Side-chain requirements of a nanobody against a gammaproteobacterial orphan protein

The surface covered by the nanobody is largely helical, with tryptophans and leucines lying among polar and charged residues and beside a short loop. It belongs to an orphan protein from Gammaproteobacteria, of which the sequence here may be a single domain. Every structure described below, like every gain or loss in binding, is a computational estimate and not a measurement.

Target sequence: MNNIELSESGNKLAEEIDRLACDYHIKSDQHEILKWEASILWAKSKDLIEDCGLLETLKDSTLLSKWGSYLVKEIPEVAIKVEEFHQHYNRIKSR

Starting nanobody (VHH): DVQLQASGGGSVQAGGSLRLSCVASQNVDNFFEMGWYRQVPGSQRERVALIVGSSIEYAGSVEGRFTISRDNAKNSIYLQMNNLKPEDSAVYYCRAFYRNLYWGQGTQVTVSS

Folding the sequences together gives this model.
């Protein structure tokens, strides 16, 4: 899968997660976590196409790891897709 | 689409203060990232101050002098610039990222000796 295809896949997944966040109260932890994960997917998908410095501030953030546990517990089929995207993104960026 | 409108630039003497404003066409809590960049002629835009989620980051050259803040009721972010130096002279741009990257128009800041 090339960068353009992976970026399109990430955008679709972000959209799915953003829509799912609407099933929760706007002030709930679930809503906040899902909106943040969608934002990360959109940022990584943009970064695959164009380096805009979006992810530099996230290199030291511990916040990136907390959403995986939530998704695995609540929506395992989405969590699998999210993990596969992040693994593929990391392989491309490590090259 | 997101529209960003920056304002508050101008001319001041060294040691003076300015406050930049950036008004967004939607709630600023929706943005993954929002903040300020600056550019002098012949150079790349450089990061000045960013809000990323709940975190705030400053360029080392402005830390302690500049403060970024957010006003959700006005869909705005601000850059309070104190103790201005001639090397702070630049065109300042606000930018935001939600689903896409958006830039505002530049606002000129000029600091005289």
């Amino acid at each position: 899968m090339n960068n353009i295809e992976l970026s399109e896949s990430g955008n679709k997944l972000a959209e799915e997660i953003d829509r799912l966040a609407c099933d929760y109260h706007i002030k709930s932890d679930q809503h906040e976590i899902l909106k943040w994960e969608a934002s990360i997917l959109w940022a990584k998908s943009k970064d695959l196409i164009e380096d805009c410095g979006l992810l530099e501030t996230l290199k030291d953030s511990t916040l990136l790891s907390k959403w995986g546990s939530y998704l695995v517990k609540e929506i395992p089929e989405v969590a699998i897709k999210v993990e596969e995207f992040h693994q593929h993104y990391n392989r491309i960026k490590s090259r | 689409d997101v529209q960003l409108q920056a304002s508050g630039g101008g001319s001041v003497q060294a040691g003076g203060s300015l406050r930049l404003s950036c008004v967004a066409s939607q709630n600023v809590d929706n943005f993954f990232e929002m903040g300020w960049y600056r550019q002098v002629p012949g150079s790349q835009r450089e990061r000045v101050a960013l809000i990323v989620g709940s975190s705030i980051e400053y360029a080392g050259s402005v830390e302690g002098r500049f403060t970024i803040s957010r006003d959700n009721a006005k869909n705005s972010i601000y850059l309070q610039m104190n103790n201005l130096k001639p090397e702070d002279s630049a065109v300042y741009y606000c930018r935001a990222f939600y689903r896409n990257l958006y830039w505002g128009q530049g606002t000129q800041v000029t600091v005289s000796s």

Numbering is sequential along each chain and follows no antibody scheme. At the outset, the binder's Phe32 in CDR1 rests against target Trp36, Ser39 and Leu58, Val52 in CDR2 meets target Thr57, and framework Arg47 pairs with target Glu56. CDR3 covers target Trp42, Ala43, Lys46, Cys52 and Leu54. Each round modifies the best design so far, called the reference, and all substitutions are in the binder.

Round 1 combines E57L in CDR2, where Glu57 grazes target Thr57, with R99E in CDR3, where Arg99 lies against target Trp42. The variant is predicted to bind more weakly and has no reliable pose. Arginine can stack its positive charge on a tryptophan ring, which glutamate cannot mimic, although either substitution could be responsible.

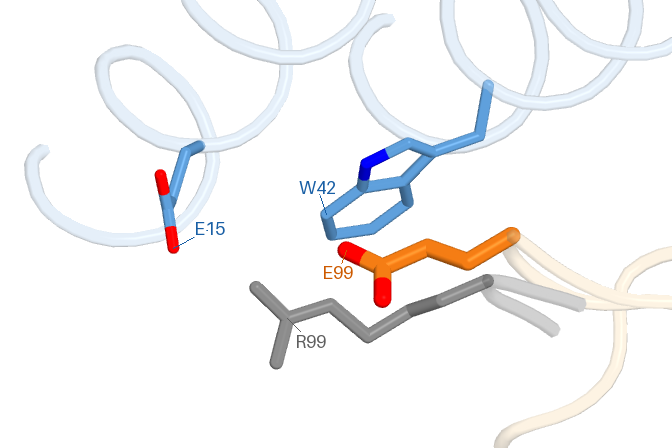
R99E overlaid on the reference pose near target Glu15 and Trp42, with the old side chain gray, the new one orange and target residues blue. These views use one predicted model apiece and draw its polar contacts as dashes; the text counts only contacts that most of the models share.

Round 2 pairs F32Y, at the ring touching target Trp36, Ser39 and Leu58, with R95Q in CDR3, where Arg95 hydrogen-bonds to the backbone of target Cys52. The result is a poorer predicted binder that cannot be placed with confidence. The added hydroxyl may suit its mostly nonpolar surroundings badly, or the shorter glutamine may miss the backbone.

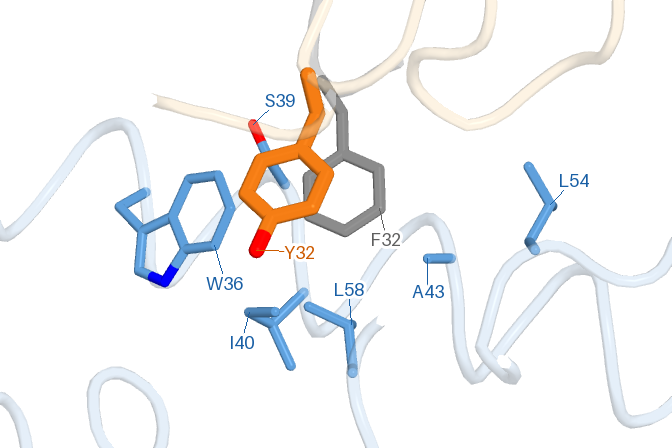
F32Y overlaid on the reference pose near target Trp36, Ser39 and Leu58.

In round 3, E33Y replaces a CDR1 glutamate in marginal contact with target Leu54. This design is expected to be a weaker binder. No dependable pose emerges, so crowding by the larger ring is only a conjecture.

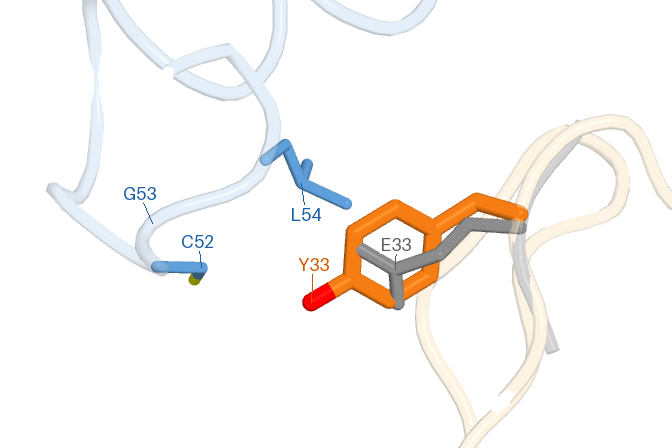
E33Y overlaid on the reference pose near target Cys52, Gly53 and Leu54.

Round 4 introduces V52A, E57I and Y98K. Val52 rests on target Thr57, Glu57 brushes it, and Tyr98 in CDR3 lightly touches target Lys35 and Trp42. Predicted binding is weaker, and the pose is uncertain. Lost nonpolar surface or a new positive charge near target Lys35 could contribute, but the effects cannot be separated.

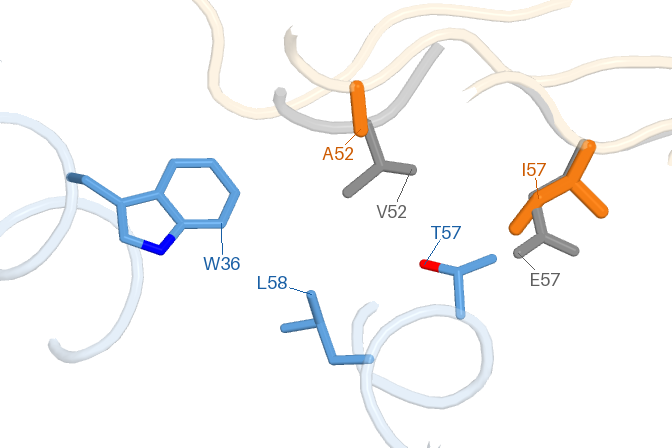
V52A and E57I overlaid on the reference pose near target Trp36, Thr57 and Leu58.

Round 5 makes R99W alone, at the arginine lying on target Trp42. The variant is a poorer predicted binder, with no settled placement. A large aromatic ring is apparently no substitute for arginine here.

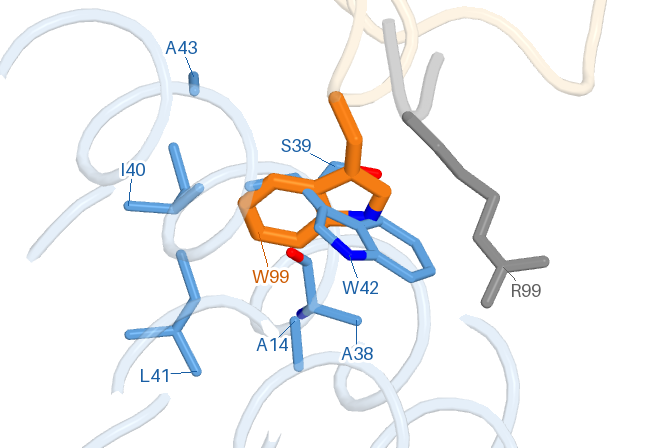
R99W overlaid on the reference pose near target Ser39, Trp42 and Ala43.

Round 6 combines G53K, R95Q and F97N. Gly53 in CDR2 skims target Trp36, Arg95 bonds to the backbone of target Cys52, and Phe97 in CDR3 sits among target Trp42, Ala43, Lys46 and Leu54. The variant is predicted to bind more weakly and lacks a trustworthy pose. Losing the well-surrounded ring is a plausible but unisolated cause. The starting design remains the reference.

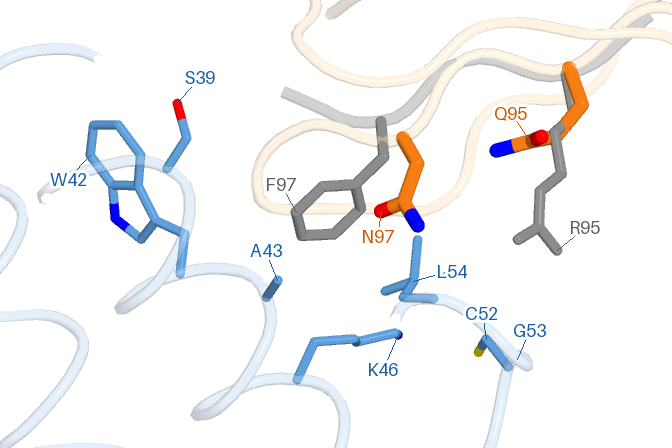
F97N and R95Q overlaid on the reference pose near target Trp42, Lys46, Cys52 and Leu54.

In round 7, L50G removes a CDR2 side chain that just reaches target Thr57. This design is predicted to bind more tightly and becomes the reference. The nanobody shifts, leaving Gly50 in faint contact with target Leu55 and bringing Phe31 onto target Lys35, while Phe32 leaves target Trp36 and Ser39 and Phe97 leaves target Trp42. These contacts do not readily explain the gain, though removing bulk may allow better seating.

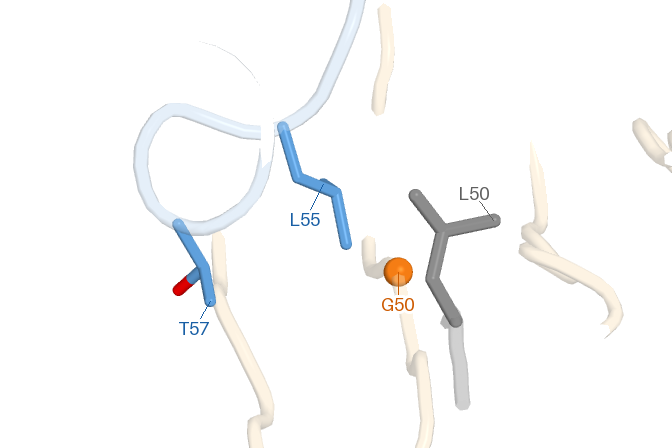
L50G near target Leu55 and Thr57.

Round 8 brings D29Y and N30F into CDR1 and S54G into CDR2. Asn30 grazes target Trp36, while Asp29 and Ser54 have no lasting contact. The variant is a much better predicted binder, and all three substitutions are carried forward. In a shifted pose, Tyr29 lies against target Glu32 and hydrogen-bonds to it. Phe30 contacts target His31, Glu32, Lys35 and Trp36, and its backbone bonds to target Ser39. Gly54 skims target Trp36, Phe32 gains target Ala43, Leu54 and Leu55, and Phe31 releases target Lys35. The new rings probably help by covering more of the helix, but no substitution can be credited individually.

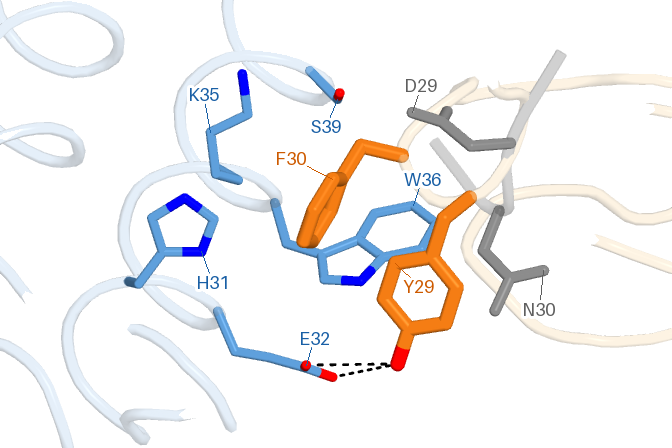
N30F and D29Y near target His31, Glu32, Lys35, Trp36 and Ser39.

Round 9 applies G54S, at the glycine near target Trp36, and R99K, where Arg99 now both touches target Trp42 and forms a salt bridge with target Asp18. The design is expected to be a far weaker binder. Lys99 keeps the tryptophan contact but not the bridge, and Tyr29 and Phe30 lose some of their hold on the helix. Positive charge alone may be insufficient at position 99, or a side chain at 54 may disturb the fit.

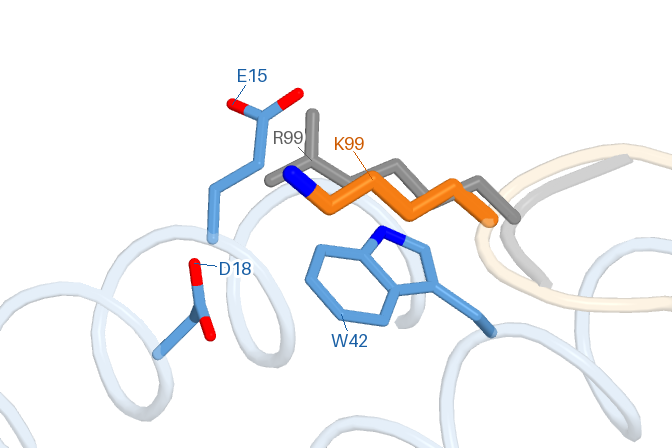
R99K near target Glu15, Asp18 and Trp42.

Round 10 tests N100D, at a CDR3 asparagine with no persistent target contact. The variant is predicted to bind much more weakly and is set aside. Asp100 nevertheless forms a salt bridge with target Lys46, so the contacts leave the loss unexplained.

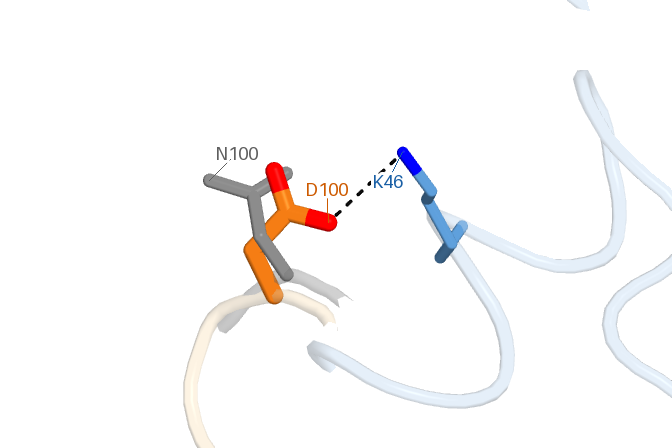
N100D near target Lys46.

Round 11 joins N100D to S55K in CDR2, where Ser55, like Asn100, has no steady partner. The pair gives a better predicted binder, which becomes the reference. Lys55 forms a salt bridge with target Asp60, and Asp100 again pairs with target Lys46. Phe32 and Val52 take over from Glu57 in packing against target Thr57, while Phe32 leaves target Leu55 and Leu101 leaves target Cys52. Since only S55K distinguishes this variant from that of round 10, the lysine appears to supply the benefit, perhaps by anchoring CDR2.

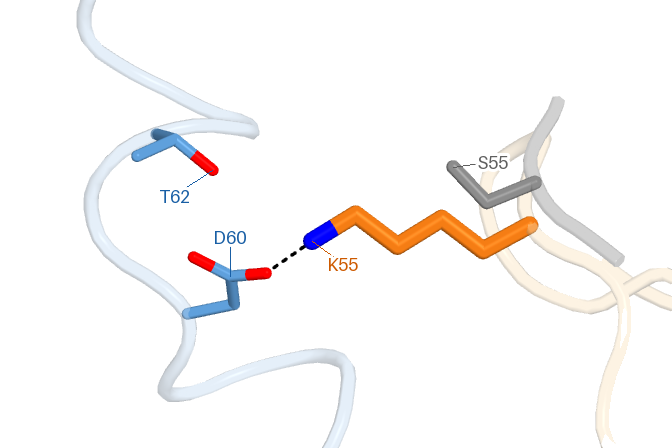
S55K near target Asp60 and Thr62.

Round 12 combines Y29I, at the tyrosine bonded to target Glu32, with G54A, at the glycine skimming target Trp36. Predicted binding is far weaker. Neither new residue holds a contact, and Phe30 loses target Trp36, although Phe32 regains that residue and target Ser39. Isoleucine cannot supply the tyrosine's hydrogen bond, but a preference for glycine at 54 would fit both this result and round 9.

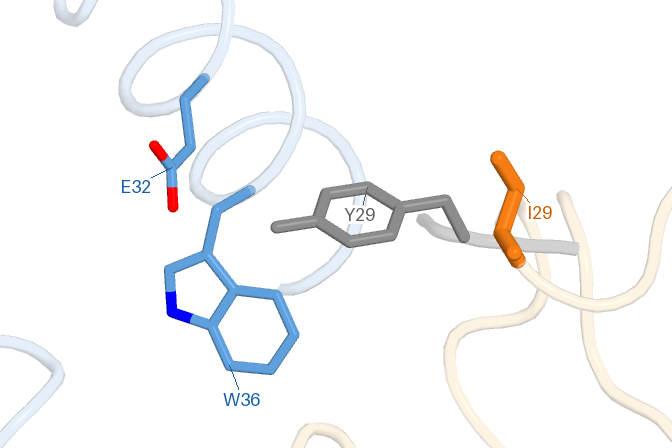
Y29I near target Glu32 and Trp36.

In round 13, F97D replaces the ring lodged among target Trp42, Ala43, Lys46 and Leu54. The result is a much poorer predicted binder without a credible pose. A small, charged side chain probably leaves this largely hydrophobic site unfilled and is costly to remove from water.

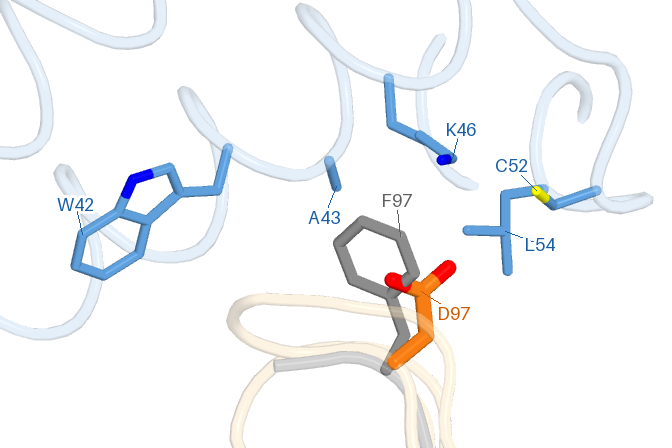
F97D overlaid on the reference pose near target Trp42, Ala43, Lys46 and Leu54.

Round 14 makes R99I. In the current reference, Arg99 lies on target Trp42 and pairs with target Glu15. The variant is expected to be a much weaker binder, and its placement is unresolved. Arginine seems to offer both a flat group for the tryptophan and the reach to meet an acidic residue, a combination that glutamate, tryptophan, lysine and isoleucine do not reproduce.

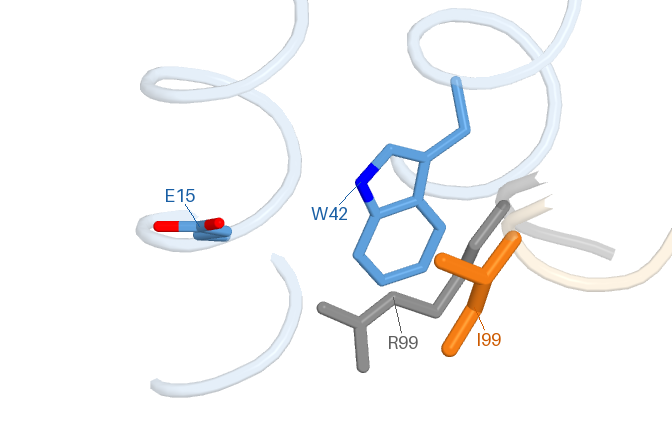
R99I near target Glu15 and Trp42.

Round 15 introduces K55Y at the lysine paired with target Asp60. This design is predicted to bind far more weakly. Tyr55 settles on target Thr57 and the nanobody moves, gaining contacts with target Leu55 and Trp36 but separating Tyr29 from target Glu32 and Phe30 from target Lys35. The salt bridge may thus help maintain an orientation that also suits CDR1.

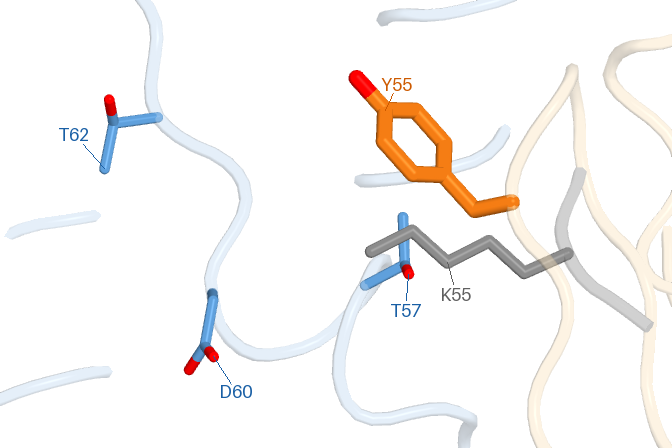
K55Y near target Thr57, Asp60 and Thr62.

Round 16 tests F32I, at a ring now surrounded by target Ile40, Ala43, Leu54, Thr57, Leu58 and Leu63. The variant is a far poorer predicted binder. In an altered pose, Ile32 touches target Trp36, Ser39, Ile40 and Leu58. Tyr29 and Phe30 no longer lie against target Glu32, and the backbone bond to target Ser39 is lost. Hydrophobicity alone seems inadequate, as the shorter, branched side chain probably cannot span the site.

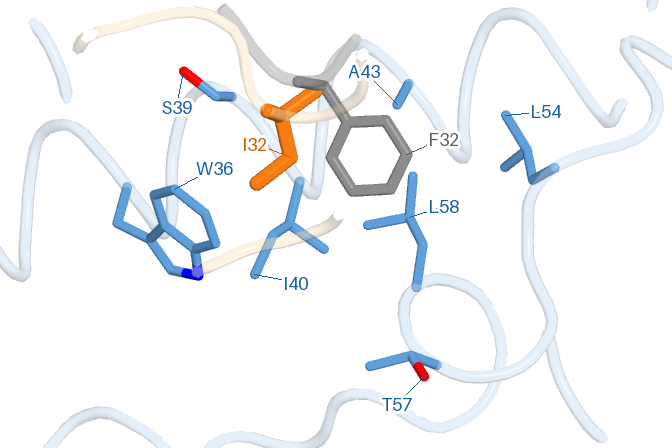
F32I near target Trp36, Ile40, Ala43, Leu54 and Leu58.

The best design overall is that of round 11, which carries D29Y, N30F, L50G, S54G, S55K and N100D. Its interface is confidently modelled, and it is predicted to bind much more tightly than the starting nanobody.

Final sequence: DVQLQASGGGSVQAGGSLRLSCVASQNVYFFFEMGWYRQVPGSQRERVAGIVGGKIEYAGSVEGRFTISRDNAKNSIYLQMNNLKPEDSAVYYCRAFYRDLYWGQGTQVTVSS

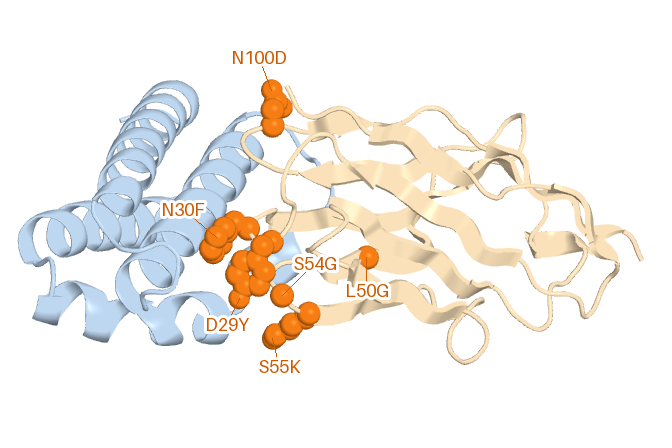
The whole final complex, with the target pale blue, the binder pale orange and the side chains that differ from the start as orange spheres.

The predictions favor an aromatic core flanked by matched charges. The best-supported binder residues are Phe32, spanning the hydrophobic site around target Ile40, Leu54 and Leu58; Phe97, beside target Trp42 and Ala43; Arg99, engaging target Trp42 and a nearby acid; and Lys55, facing target Asp60. Glycine is favored over leucine at binder position 50. The binder's Tyr29 and Phe30, on the helix around target Glu32, are supported as a group with Gly54, while the case for keeping Arg95 against the target backbone rests only on combined substitutions.

The predictions disfavor trading the core rings for smaller or charged side chains, replacing the binder's Arg99, and putting tyrosine at binder position 33 or 55. They also caution against judging a substitution by one new salt bridge, since the binder's Asp100 pairs with target Lys46 in both settings tried, yet belongs to a better predicted binder only alongside Lys55.